# Minibinder substitutions against CheY

The target was a bacterial CheY chemotaxis protein or CheY-like receiver domain.

Target sequence: MKKKLNCILLVDDDDDCNFFHKRLFKQMDCVEKVEIATDGQEALDFLISTNDGKHPQPQIILLDINMPVMNGWEFLDEYEKLEASQKAEILLVMLTTSLNPDDRERAKSHSSVGYFQNKLLQEEQFLELLKVHFPDYF

Starting binder sequence: SVSDEEVRSTVAALARIVDQFFDAGEKKEAVSVAESYLTILAKDMGGSAEYQRLAGELREDARRRYAQQ

Modelled complex:
């Protein structure tokens, strides 16, 4: 890539998954900063926060469904109420360990969800997603 | 050099995630994830004999479970 993303937000309470995603991003050298929220409320608090009047506005959010405190579905309901300046700049990807039809249909009802896929991202699939949504970075 | 304990802990963590995919009936994805992330880990851990043994075991176990009907 000619240019790196500024920030990816991981919203996941699973330390193993967060560890492996950070290693993938480091190997791909695709992003400057990875932020982690371990539940939906922590993610919302991050997104609505301000620094010098600006929200952090990560370019990609990777959202797990199953989390304590506020799960991924509850987070999506609140996320969709946010202002555009508080949301992900380009893309929200929803992750799961099981691609059941009910969860897939539920994800489709949320226009904010760009992708619904298996939890551990793989380099080839993620690179294709980056080329589609960030073509100017290549 | 990476310690044997770090290698064991890391490969065990990957194995737990691979098990989740098998438990969910996602056998193809389980094998794909195992292969992909073992390749990533090999960049840092590939010089470890402990890694080569554990990675081999995980890879072989995943392929065997995939072939079972």
């Amino acid at each position: 890539m000619k240019k790196k993303l500024n920030c990816i937000l991981l919203v996941d309470d699973d330390d193993d998954c967060n560890f492996f995603h950070k290693r993938l991003f480091k190997q791909m050298d695709c992003v400057e900063k990875v932020e982690i929220a371990t539940d939906g409320q922590e993610a919302l608090d991050f997104l609505i926060s301000t620094n010098d009047g600006k929200h952090p506005q990560p370019q990609i959010i990777l959202l797990d469904i199953n989390m304590p405190v506020m799960n991924g579905w509850e987070f999506l309901d609140e996320y969709e109420k946010l202002e555009a300046s508080q949301k992900a700049e380009i893309l929200l990807v929803m992750l799961t360990t099981s691609l059941n039809p009910d969860d897939r249909e539920r994800a489709k009802s949320h226009s904010s969800v760009g992708y619904f896929q298996n939890k551990l991202l793989q380099e080839e699939q993620f690179l294709e997603l980056l080329k589609v949504h960030f073509p100017d970075y290549f | 050099s990476v310690s044997d304990e770090e290698v064991r802990s890391t490969v065990a963590a990957l194995a737990r995630i691979v098990d989740q995919f098998f438990d969910a009936g996602e056998k193809k994805e389980a094998v794909s994830v195992a292969e992909s992330y073992l390749t990533i880990l090999a960049k840092d851990m590939g010089g470890s004999a402990e890694y080569q043994r554990l990675a081999g075991e995980l890879r072989e176990d995943a392929r065997r479970r995939y072939a079972q009907q």

All structures and binding outcomes described here were computed, not measured.

## Contacts along helices 1 and 2

For Q20F, in binder helix 1, far weaker binding was computed than for the starting design. The glutamine had only grazed target D14 and T97, and the mutant could not be placed reliably. A bulky nonpolar ring probably suited this polar spot poorly.

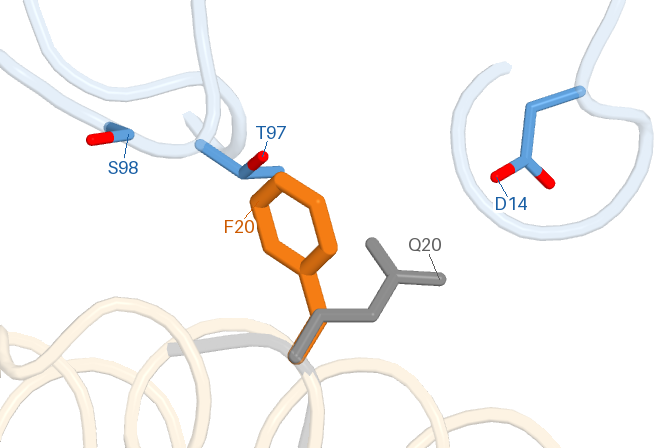
Q20F overlaid on the earlier pose near target D14, T97 and S98, with the old side chain gray, the new one orange and target residues blue. These views use one predicted model apiece and draw its polar contacts as dashes; the text goes by what most predictions agree on, which may be fewer bonds.

R16K, L41Q and K43S together were expected to make binding much weaker. Binder R16 had formed a salt bridge with target D16, while in helix 2, L41 had lain against target F20 and R23, and K43 against target Q27. No dependable complex emerged, so the effects could not be separated.

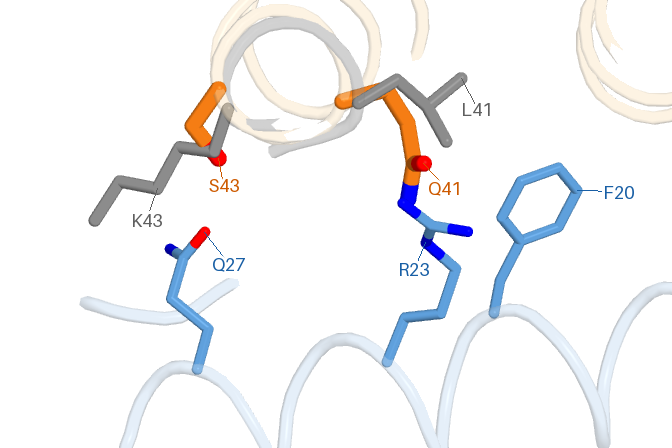
L41Q and K43S overlaid on the earlier pose, with target F20, R23 and Q27.

With Y37D, in helix 2, the modelled binder held the target less firmly. The tyrosine had rested on target F20, L120 and L121 and hydrogen-bonded to the L121 backbone. The short, charged aspartate hardly reached this hydrophobic patch, and new polar contacts, including a salt bridge from binder K43 to target E123, apparently did not compensate.

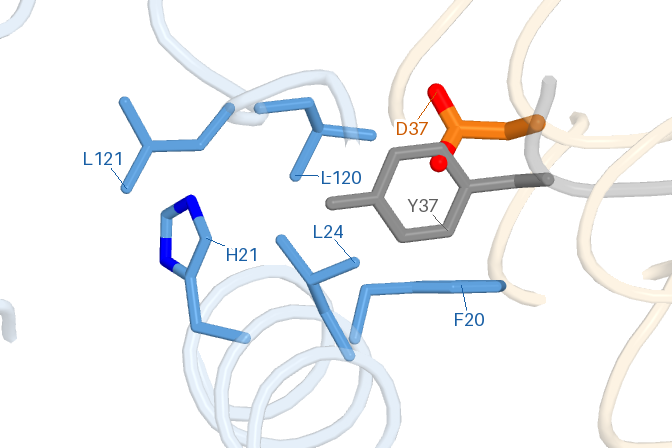
Y37D beside target F20, L120 and L121.

In silico, the Y37L mutant's affinity fell far below that of the current lead, still the starting design. Leucine kept contact with target F20 and L120 but lost L121 and its backbone hydrogen bond, suggesting that hydrophobicity alone was not enough here.

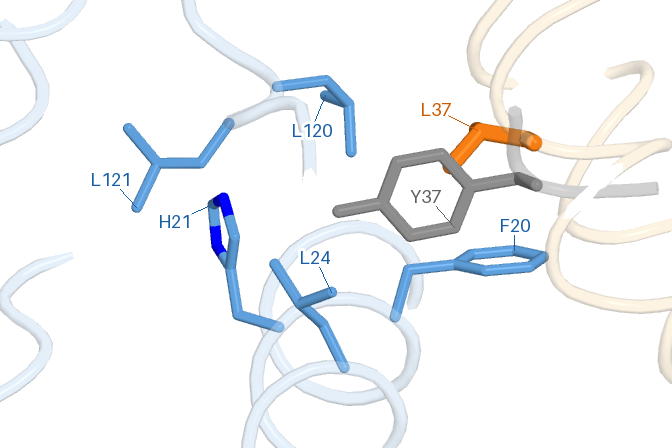
Y37L with target F20, L120 and L121.

## Side chains facing the target helix from D16 to Q27

Tighter binding was computed for A13Y, which became the current lead. In helix 1, the alanine had touched target D16 and F20. Tyrosine also reached target C17 and D14, hydrogen-bonding to the latter. That extra reach may have outweighed the loss of binder R16's salt bridge and of binder I17's contacts with target D16 and F20.

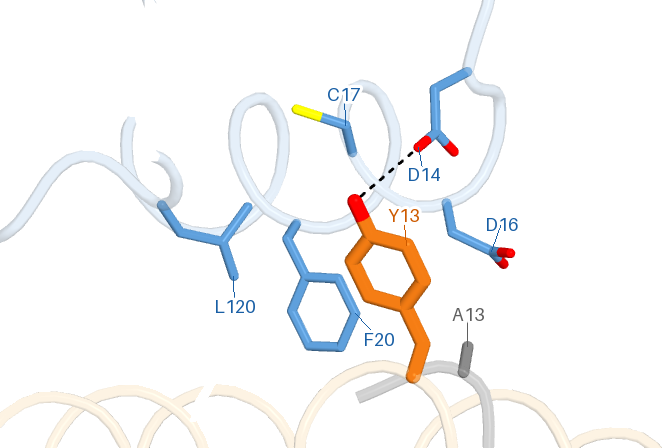
A13Y among target D14, D16, C17 and F20.

There was reason to expect that I40L, added to this lead, weakened binding. Both side chains met target R23, L24 and Q27 from helix 2. Elsewhere, binder L14 left target F20 and binder K43 gained a hydrogen bond to target Q27, but the contacts offered no clear explanation.

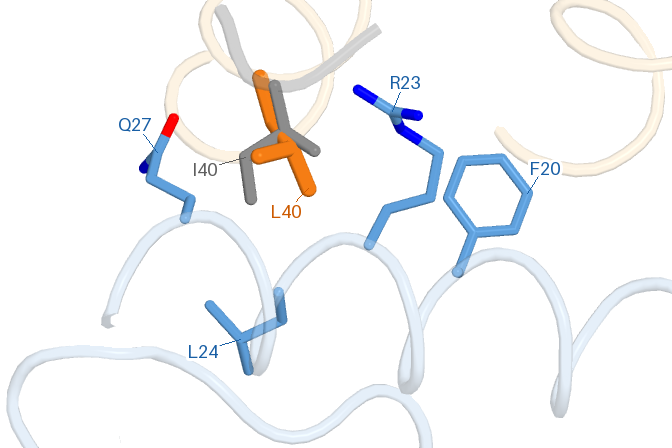
I40L facing target R23, L24 and Q27.

With Y13I, E29S and V33H, the binder was predicted to hold the target far less firmly. Isoleucine lay against target D16, F19 and F20 but gave up the hydrogen bond to D14. In helix 2, position 29 stayed peripheral, while H33 reached target K119, L120 and Q122 and bonded to the L120 backbone. Neither this nor the return of binder R16's salt bridge appeared to make up the loss.

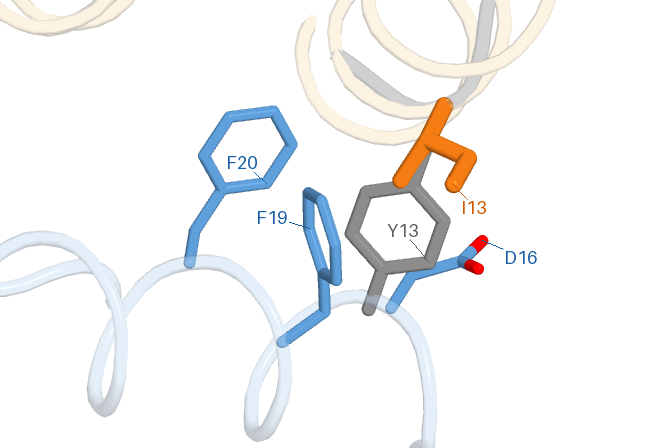
Y13I near target D16, F19 and F20, with the old binder overlaid on the new pose.

Combining Y13A, E29A and I40L improved computed affinity over the current lead, and all three were carried forward. With alanine back at 13, binder R16 regained its salt bridge and binder I17 met target D16 and C17. A29 only brushed the target, as the glutamate had, and L40 kept the isoleucine's partners. Since tyrosine at 13 and isoleucine at 40 had each won a single comparison, the gain may have come from E29A or from the combination, but no mutant isolated it.

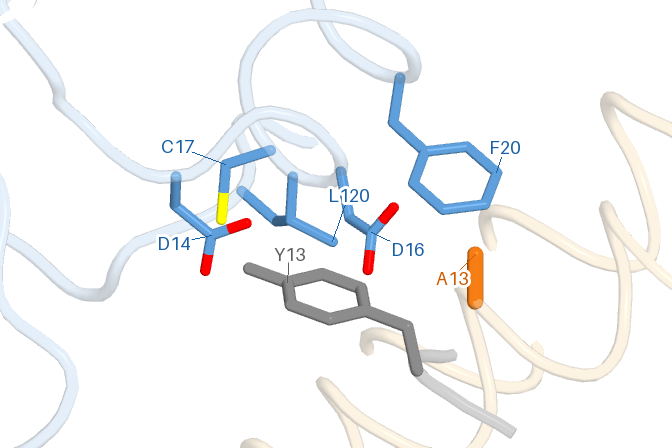
Y13A with target D14, D16, C17 and F20.

## Contacts with the target loops around T97 and L120

Weaker binding was computed for Y37I. Like leucine, isoleucine touched target F20 and L120 without engaging L121, and binder V33 also lost target L120. The tyrosine's length and hydroxyl group were plausibly what was missing.

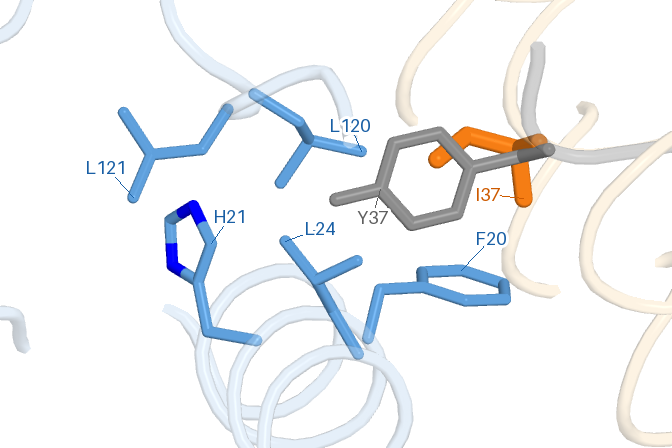
Y37I near target F20, L120 and L121.

A13K, E26L and V33Y were expected to weaken binding greatly. Binder K13 formed a salt bridge with target D16, and Y33 added target Q122 to the valine's contact with L120. In the binder's loop, however, L26 rested on target T97 and L99 without the glutamate's hydrogen bond to the L99 backbone. That loss may have contributed, though it was not tested alone.

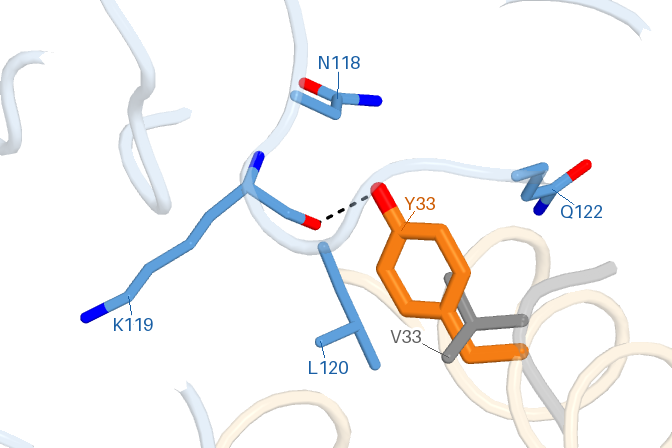
V33Y beside target N118, K119, L120 and Q122.

With Q20Y, Y37H and L40Y, the modelled grip on the target was much looser. Binder Y20 reached target T96 and K119. H37 preserved the bond to the target L121 backbone but lost F20, and Y40 traded contact with target R23 for a hydrogen bond to Q27. Keeping the backbone bond at position 37 was thus not sufficient in this combination.

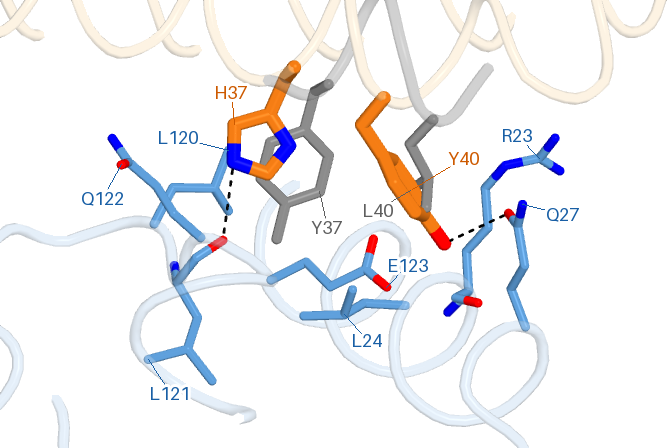
Y37H and L40Y with target R23, L24, Q27, L120 and L121.

The predicted affinity of the E26L, S32H and M45W mutant dropped steeply from the current lead's. Leucine again removed the bond to the target L99 backbone, and histidine removed the serine's hydrogen bond to target Q122. Further along helix 2, tryptophan merely skimmed target R23, as methionine had. Polar contacts seemed to have been given up for little in return.

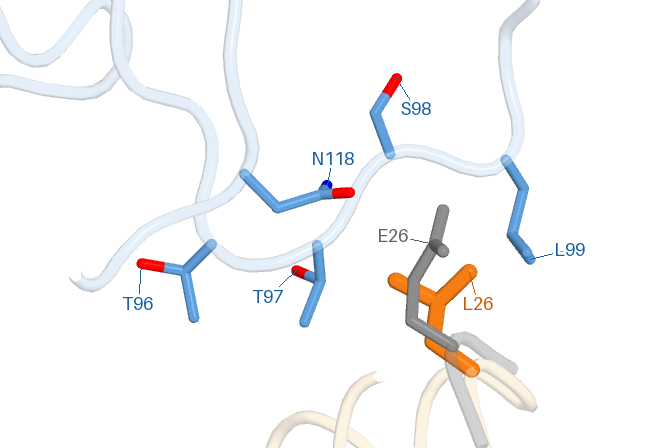
E26L near target T97, S98, L99 and N118.

Far weaker binding was computed for R16H, Q20H and S36M. Binder H16, shorter than arginine and usually uncharged, lost the salt bridge to target D16, and H20 made only glancing contact. M36 extended from target Q122 to E123, but binder I17 and F21 both shed contacts, suggesting that helix 1 sat less well.

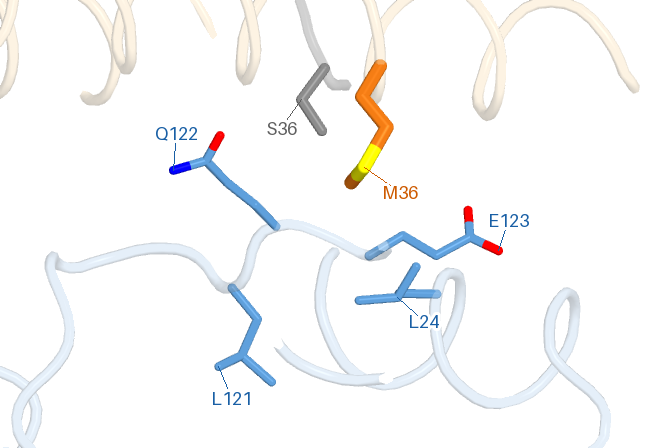
S36M beside target L121, Q122 and E123.

There was reason to expect much weaker binding from Q20I, S32A and L41E, and no trustworthy complex was obtained. Isoleucine removed the polar group near target D14, and alanine could not supply the serine's bond to target Q122. Glutamate put a charge where leucine had covered target F20 and R23. Any of these could have contributed.

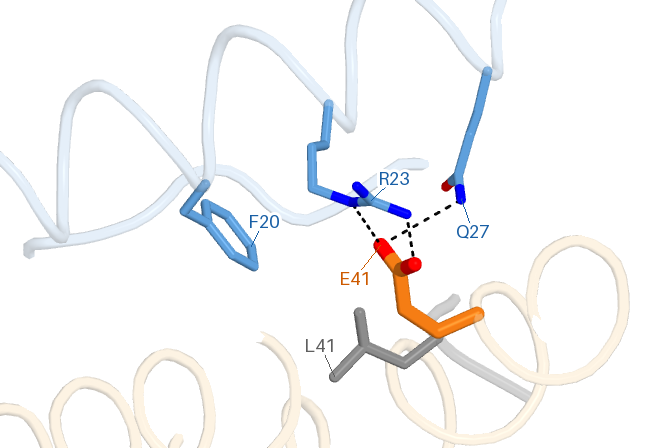
L41E with target F20, R23 and Q27.

## The central patch at target F20 and its polar rim

With I17V, F21H and K27P, the binder was predicted to hold the target more firmly, and this became the current lead. In helix 1, the smaller V17 kept target F20 and L120 while releasing D16 and C17. Binder H21 stayed against target T97 and exchanged the phenylalanine's packing on N118 and K119 for a hydrogen bond to the K119 backbone. Position 27 had no lasting target contact before or after, although proline may have steadied the start of helix 2. No single substitution could be credited.

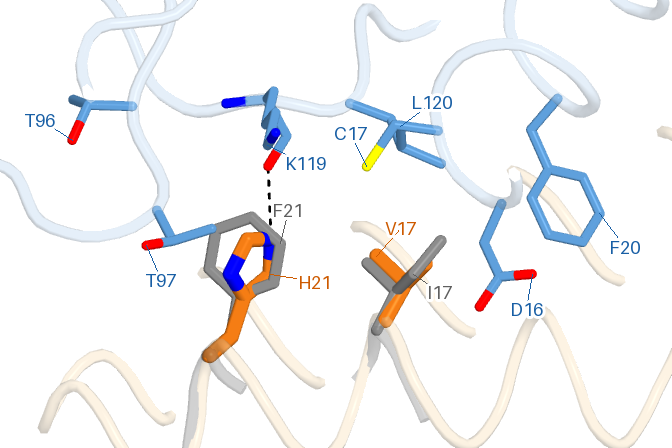
I17V and F21H among target F20, T97, K119 and L120.

In silico, L14A, A29L and D44E left affinity far below the current lead's, with no reliable placement on the target. Binder L14 had covered target F20, A29 had grazed target N118, and D44 had formed a salt bridge with target R23. Glutamate retained that charge, so shortening L14 was a plausible but unproven cause.

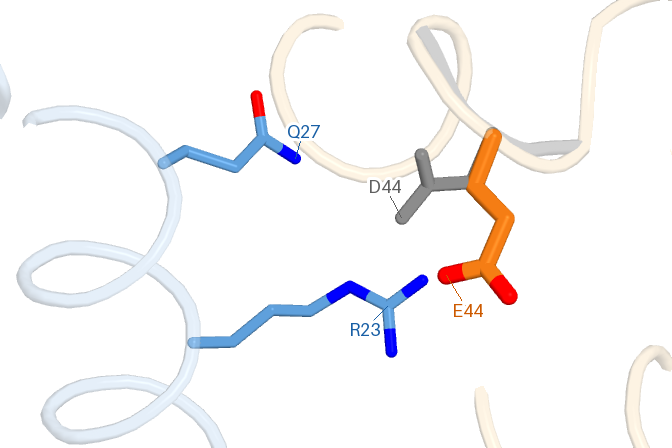
D44E overlaid on the earlier pose, with target R23 and Q27.

Much weaker binding was computed for Y37M, whose bound arrangement was too uncertain to interpret. Flexible methionine had neither the ring that had covered target F20, L120 and L121 nor the hydroxyl for the backbone bond. Together with the other substitutions at 37, this suggested a need for both features.

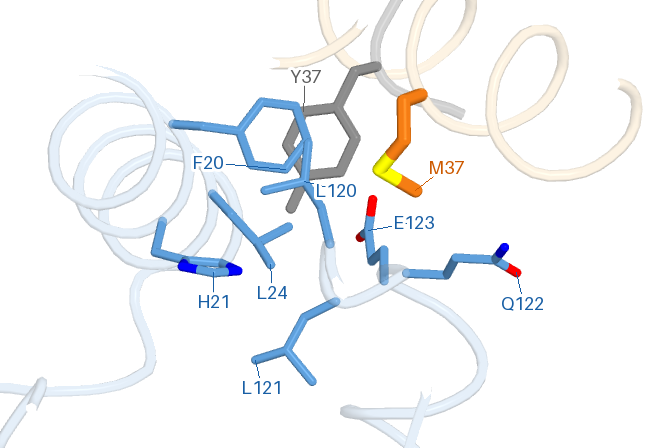
Y37M near target F20, L24, L120 and L121.

T10D, L14H and H21Q were expected to make binding far weaker, and gave no credible complex. Binder T10 had lain against target F19 and F20, and L14 against F20, so more polar side chains probably suited those rings poorly. The effect of replacing binder H21, with its bond to the target K119 backbone, could not be separated.

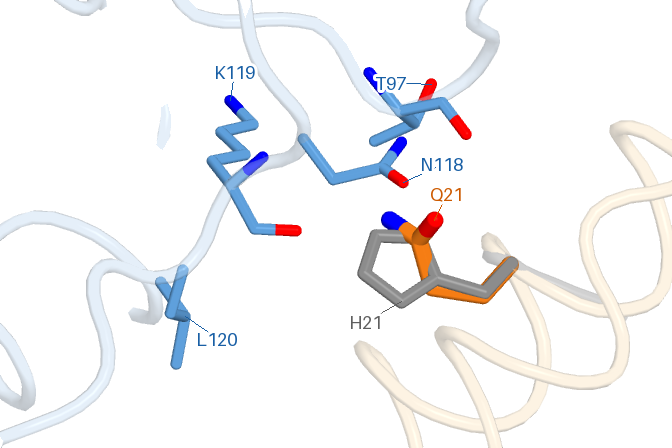
H21Q overlaid on the earlier pose, with target T97, N118 and K119.

With V17I, Q20L and Y66A, the modelled binder held the target far less firmly. Isoleucine regained target D16 and C17, but leucine lost the hydrogen bond that binder Q20 made to target D14 in this lead. Binder E26 also lost its bond to target L99. Position 66, in helix 3, had no stable target contact, so any effect there was presumably through the binder's fold.

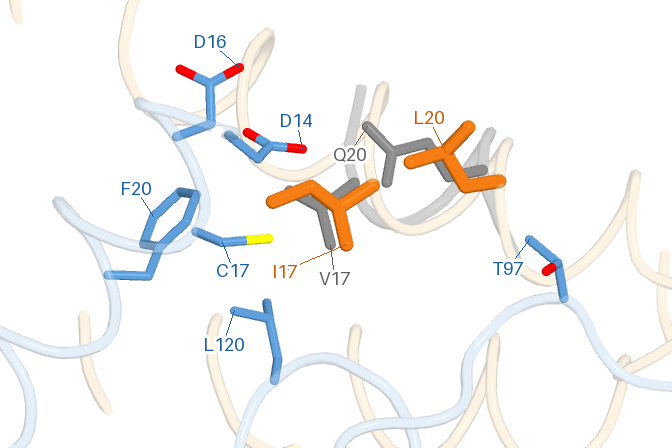
V17I and Q20L with target D14, D16, C17, F20 and L120.

## The whole interface

The best design carried I17V, F21H, K27P, E29A and I40L. It was predicted to bind far better than the starting design, and its interface was modelled with confidence.

Final binder sequence: SVSDEEVRSTVAALARVVDQHFDAGEPKAAVSVAESYLTLLAKDMGGSAEYQRLAGELREDARRRYAQQ

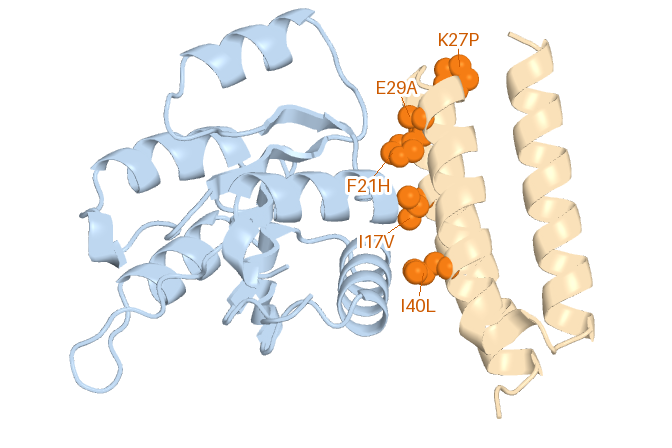
The final complex, with the target pale blue, the binder pale orange and side chains that differ from the start as orange spheres.

The predictions favored a largely hydrophobic surface over target F20 and L120, built from binder T10, A13, L14, V17, V33, Y37 and L41, with L40 alongside on target R23, L24 and Q27. The clearest preference was for tyrosine at 37, which combined aromatic packing with a hydrogen bond to the target L121 backbone. Position 13 accommodated alanine or tyrosine in different leads.

Around that patch, the favored design used polar side chains. Binder R16, K43 and D44 formed salt bridges with target D16, E123 and R23, respectively. Binder Q20 and S32 hydrogen-bonded to target D14 and Q122, and binder H21 and E26 to the backbone of target K119 and L99.

The predictions argued against replacing binder Y37 or putting aromatic or aliphatic side chains in place of Q20. On the less direct evidence of combined substitutions, they also disfavored shrinking L14, making L14 or L41 polar, and giving up the bonds from E26 and S32.